Interviewer: What is the target, and where does the binder sit?

Designer: It is a ProQ/FinO domain protein from unclassified Zobellviridae. The site is largely helical, mixing hydrophobic patches with lysines and arginines. All structures and binding changes here are computed, not measured.

Interviewer: The target sequence is MTLKGFRNYKRNIATLLSEFPMLLGTKDNPNVLSVGVLDDIKEHSAIPNYILKDVLNVWCSRIEYHRSMVSKGAFRWIDYSGVKPVLRVGKLPQSRKVWAWSQLGKRALNNPNVVVKYELYKLDNPLEQPRW

Our first reference, a 91-residue minibinder, is SFNPEPDAGRNFYKSILTGMLSDAAEALKNGDKKEAQDLIDEFFDEMDSEEDPFGQDAPDSFPKDDIKEASKELIESGGKELEEVLYKLFN

Should I prioritize histidine in place of the binder's Tyr13?

Designer: No, predicted binding falls. Tyr13 rests against target Phe6, and the variant has no reliable pose. Histidine may be too small or polar for that aromatic contact.

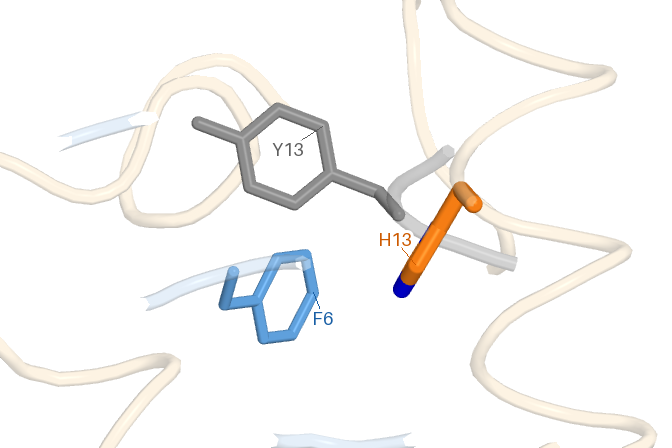
Histidine in place of Tyr13 near target Phe6, with the old side chain gray, the new one orange and target residues blue. Throughout, dashed lines are the polar contacts of just the one model drawn; only those that persist from model to model count as bonds in the text.

Interviewer: Is glycine in place of Ser1 better, worse or the same?

Designer: About the same, by prediction. Serine hydrogen-bonds to target Arg96, while glycine only grazes target Val35, so that bond seems dispensable. The reference stays.

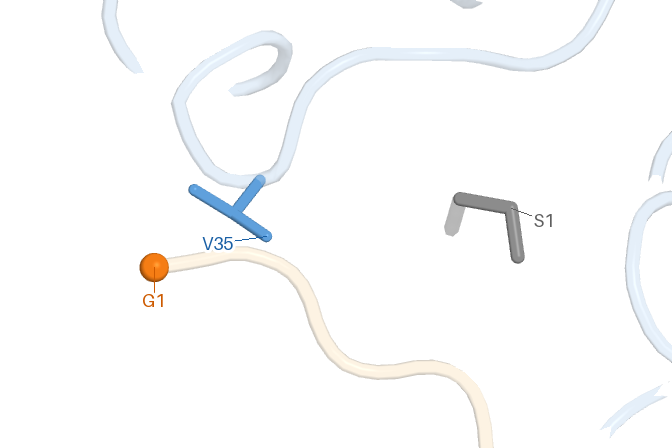
Glycine in place of Ser1, overlaid near target Val35.

Interviewer: Do histidine in place of Ile16 and valine in place of Pro53 give a stronger partner?

Designer: No, a far weaker one is predicted, with no dependable pose. Ile16 packs against target Met1, Thr2 and Phe6, whereas Pro53 only brushes target Lys27. Histidine may suit that hydrophobic patch poorly, but either substitution could be responsible.

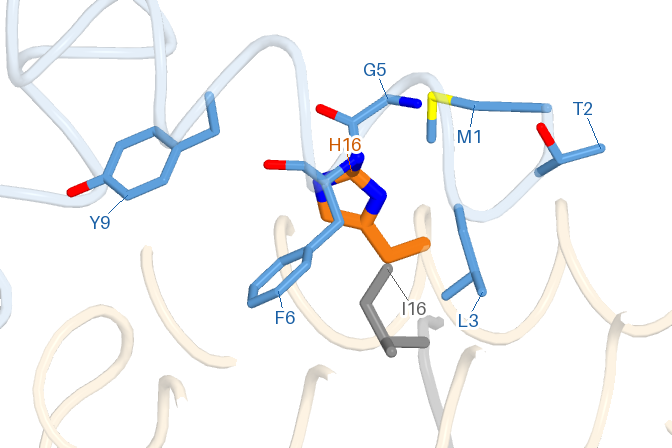
Histidine in place of Ile16, near target Met1, Thr2 and Phe6.

Interviewer: Would serine in place of Asp38 and valine in place of Glu50 compromise the hold?

Designer: Unlikely; the modelled hold tightens, making this the reference. Position 38 has no lasting contact either way. Glu50 skims target Lys27, while valine packs on target Phe6, plausibly a good hydrophobic match. The pose also shifts, with binder Glu51 gaining a salt bridge to target Arg67 and binder Glu46 losing one to target Arg7, so the credit is uncertain.

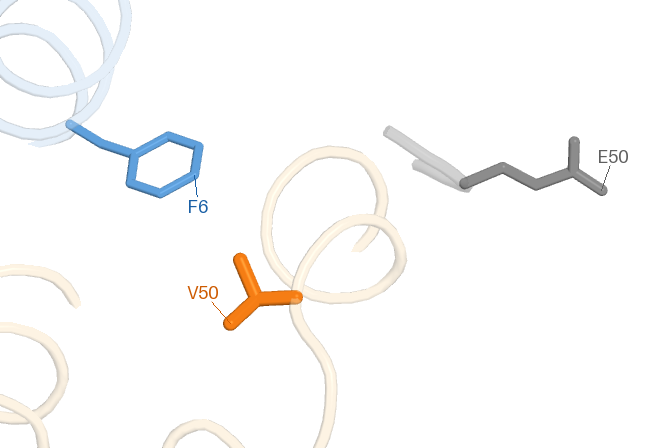
Valine in place of Glu50, overlaid near target Phe6.

Interviewer: Is the variant with tyrosine in place of both Phe54 and Ser61 worse?

Designer: No, it is predicted to be far better, and becomes the reference. Neither old residue has a steady contact. In a shifted pose, Tyr54 nestles among target Lys10, Ile13, Ala14, Leu17, Lys27 and Trp59. Tyr61 lies against target Arg107 and hydrogen-bonds to the backbone of the target's own Ser61. A ring with a hydroxyl probably suits these partly polar surroundings, though each tyrosine's share is unknown. Binder Glu46 regains its salt bridge, and Val50 leaves target Phe6.

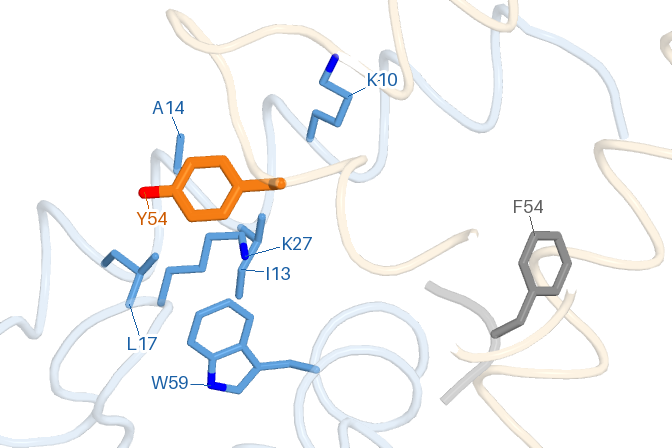
Tyrosine in place of Phe54, overlaid among target Lys10, Ile13, Leu17 and Trp59.

Interviewer: Should I prioritize methionine in place of Phe2 with isoleucine in place of Asp57?

Designer: No, predicted binding falls sharply, and the pose is uncertain. Phe2 sits among target Leu33, Val37, Leu38 and Leu56, while Asp57 forms salt bridges with target Lys27 and Arg62. Losing either the ring or the charge could explain it.

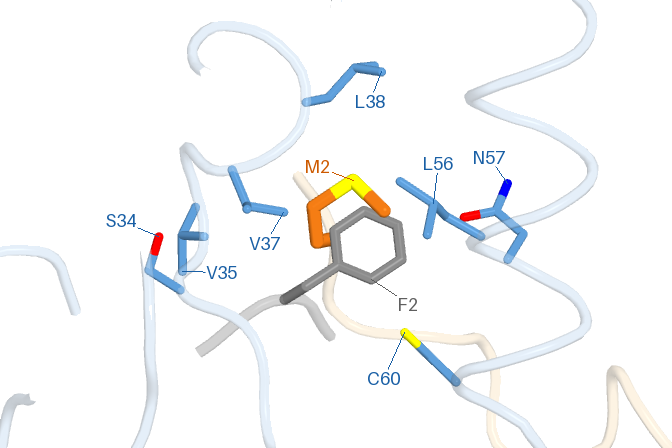
Methionine in place of Phe2, near target Val37, Leu38 and Leu56.

Interviewer: How does leucine in place of Asn3 with serine in place of Ile16 compare?

Designer: Far worse in the prediction, with no trustworthy pose. Leucine's side chain cannot make Asn3's hydrogen bond to target Arg96, and serine offers little to replace Ile16 against target Met1 and Phe6. Either might matter.

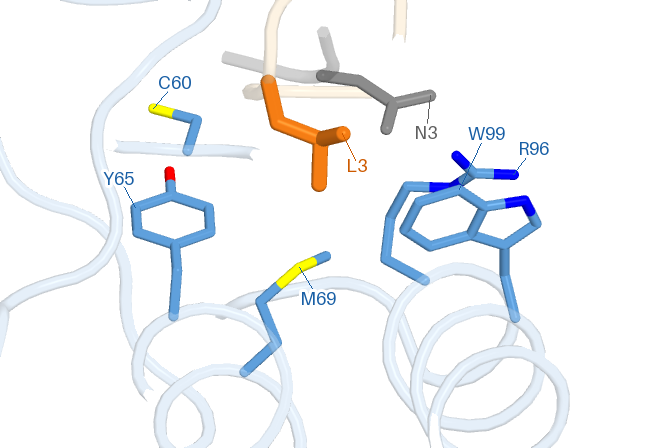
Leucine in place of Asn3, near target Arg96 and Trp99.

Interviewer: Do asparagine in place of Asp52 and methionine in place of Tyr61 make a stronger partner?

Designer: No, a much weaker one is expected. Asp52 forms a salt bridge with target Lys10, which neutral asparagine hardly reaches. Methionine loses Tyr61's hydrogen bond and merely grazes target Arg107. Binder Tyr54 also loses some packing, so the damage may be spread out.

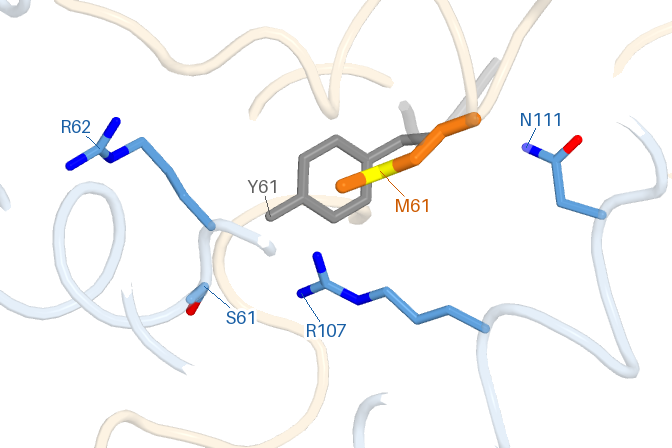
Methionine in place of Tyr61, near target Ser61 and Arg107.

Interviewer: Would tyrosine in place of Asn3 compromise the hold?

Designer: Yes, severely, by prediction, and no convincing pose emerges. This lone substitution suggests that a bulky ring fits badly where asparagine hydrogen-bonds to target Arg96.

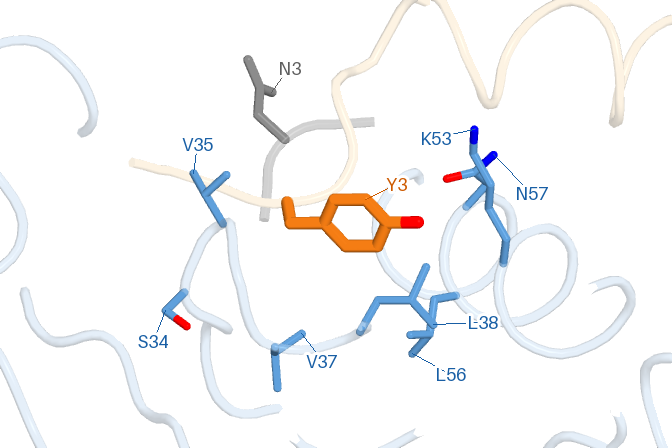
Tyrosine in place of Asn3, near target Val35, Lys53 and Asn57.

Interviewer: Is methionine in place of Phe12 with glutamate in place of Asp52 worse?

Designer: Yes, far worse as modelled. Methionine keeps Phe12's contacts with target Met1, Phe6 and Val58 but loses Tyr9. Glutamate retains the charge yet loses target Lys10, hinting that length matters too, though the two effects cannot be separated.

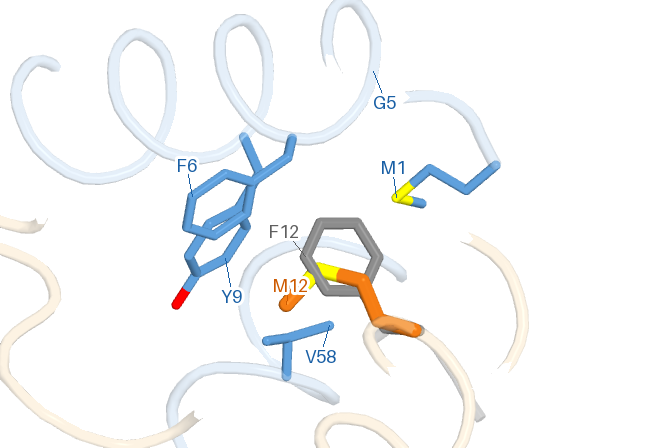
Methionine in place of Phe12, near target Phe6, Tyr9 and Val58.

Interviewer: Should I prioritize leucine in place of Pro6 with lysine in place of Pro59?

Designer: No, computed binding drops steeply. Leucine packs on target Trp99, which Pro6 only skims, but lysine loses Pro59's backbone hydrogen bond to target Asn111. The binder's first helix also loses contacts with target Met1. Perhaps the prolines help hold the binder's shape.

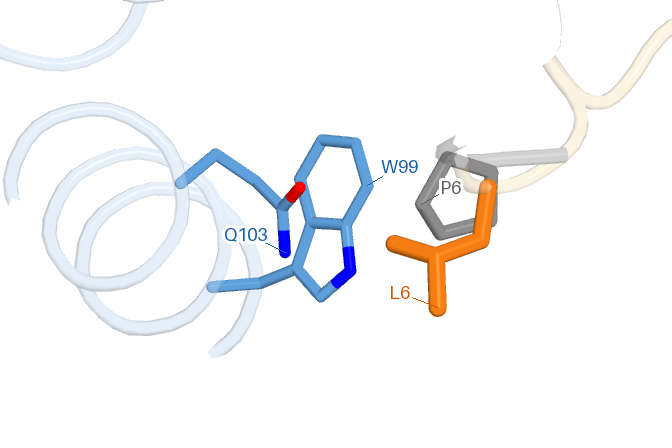
Leucine in place of Pro6, near target Trp99 and Gln103.

Interviewer: Is glutamate in place of Asn3 with asparagine in place of Tyr61 better, worse or the same?

Designer: Much worse, by prediction. Glutamate trades the hydrogen bond to target Arg96 for a salt bridge, but asparagine keeps none of Tyr61's contacts. The pose shifts, and binder Asp52 loses its salt bridge to target Lys10. The new charge pair apparently cannot compensate.

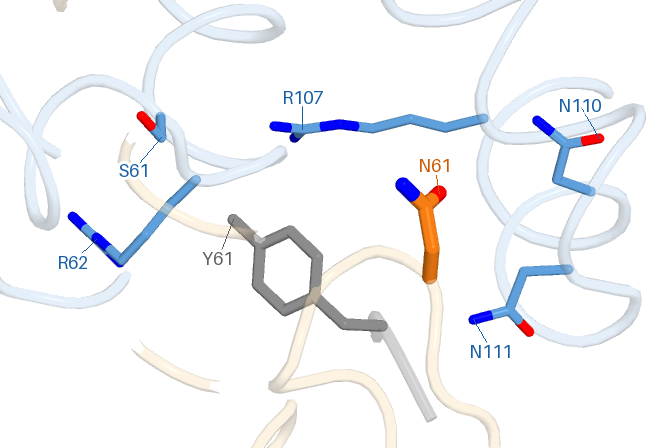
Asparagine in place of Tyr61, near target Ser61 and Arg107.

Interviewer: Do phenylalanine in place of Met47 and serine in place of Pro53 give a stronger partner?

Designer: No, the prediction is far weaker. Phenylalanine packs on target Phe6, which Met47 only brushes, and serine still meets target Lys27. These contacts do not explain the drop, but binder Tyr54 and Asp57 both lose that lysine, possibly because the loop needs proline's stiffness.

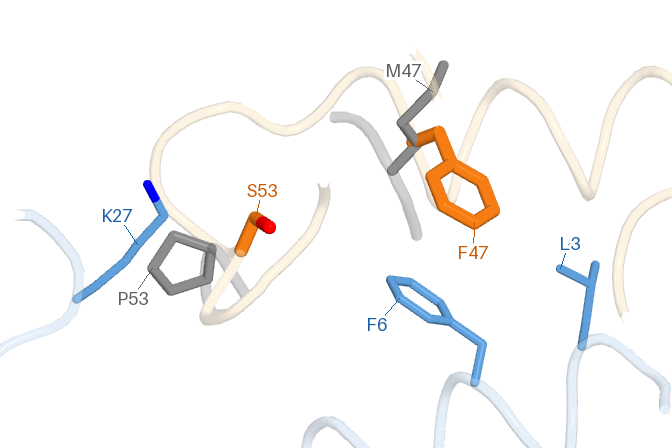
Serine in place of Pro53 and phenylalanine in place of Met47, near target Leu3, Phe6 and Lys27.

Interviewer: Would serine in place of Gly19 compromise the hold?

Designer: Unlikely; the predicted hold tightens, and this becomes the reference. Glycine just grazes target Met1, whereas serine packs against target Thr2. A small side chain probably fills spare room, and may steady the binder's first helix.

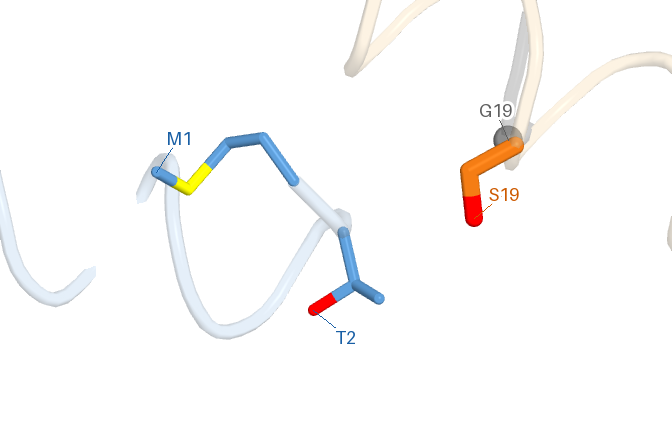
Serine in place of Gly19, near target Met1 and Thr2.

Interviewer: Is lysine in place of Tyr61 worse?

Designer: Yes, far worse as computed, with no credible pose. It removes the ring on target Arg107 and the hydrogen bond to target Ser61, and its charge may repel the arginine. Methionine and asparagine also lose those contacts, suggesting that tyrosine itself matters.

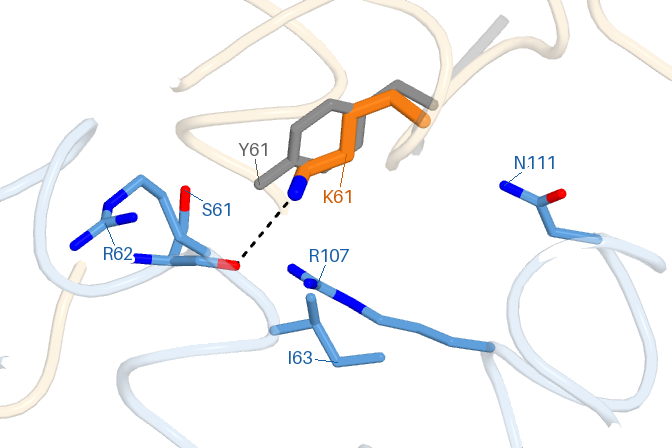
Lysine in place of Tyr61, near target Ser61, Arg62 and Arg107.

Interviewer: Should I prioritize tyrosine in place of Gly9 with glutamine in place of Asp52?

Designer: No, predicted binding plunges and the pose is unresolved. Gly9 hydrogen-bonds through its backbone to target Ser61, probably leaving little room for a ring. Glutamine also removes the charge facing target Lys10, so either could be the cause.

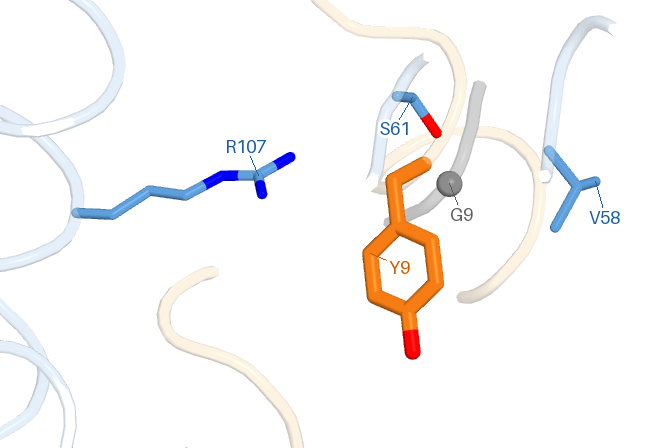
Tyrosine in place of Gly9, near target Val58, Ser61 and Arg107.

Interviewer: How does isoleucine in place of Phe2 with leucine in place of Asp60 compare?

Designer: Far worse by prediction, without a reliable pose. Isoleucine may fill Phe2's hydrophobic pocket poorly, and leucine cannot keep Asp60's salt bridge to target Lys117. Neither is isolated.

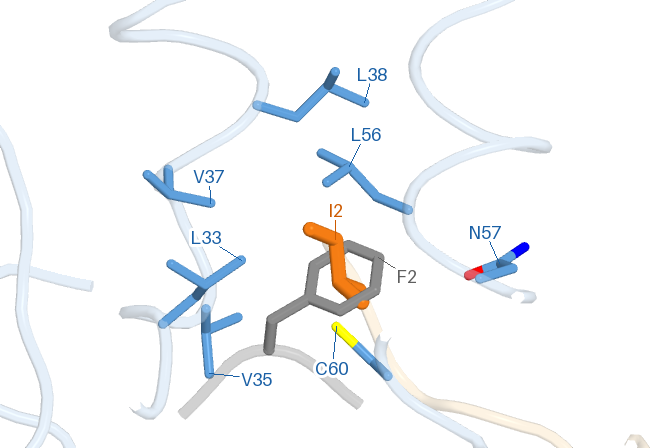
Isoleucine in place of Phe2, near target Leu33, Val37, Leu38 and Leu56.

Interviewer: Which design is best overall?

Designer: The one carrying Ser19, Ser38, Val50, Tyr54 and Tyr61, predicted to bind far better than the start, with a confident interface. Its sequence is SFNPEPDAGRNFYKSILTSMLSDAAEALKNGDKKEAQSLIDEFFDEMDSVEDPYGQDAPDYFPKDDIKEASKELIESGGKELEEVLYKLFN

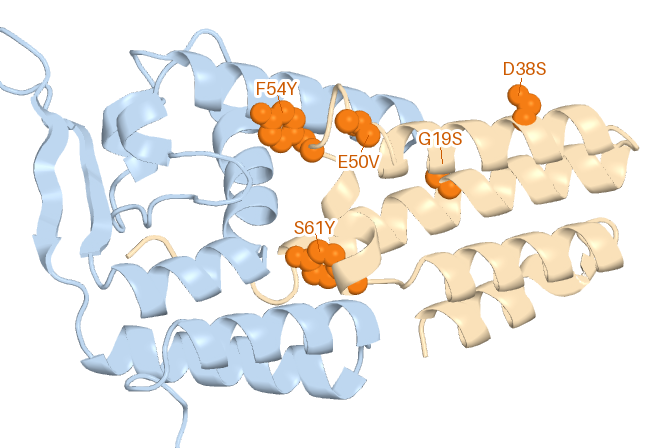
The final complex, with the target pale blue, the binder pale orange and side chains differing from the start as orange spheres.

Interviewer: What does this target want from a binder?

Designer: The predictions favor tyrosines at binder positions 54 and 61, Phe2 in the pocket by target Leu33, and Phe12, Tyr13 and Ile16 around target Phe6. They favor acidic Glu46, Asp52, Asp57 and Asp60 facing the target's lysines and arginines, and a small serine at 19 against target Thr2. Ser1 appears expendable.

They argue against tyrosine at 3, histidine at 13 and lysine at 61. More tentatively, since the evidence comes from paired substitutions, they discourage bulk at 9, polar residues at 16, and replacing Phe2, Asp52 or the prolines at 53 and 59.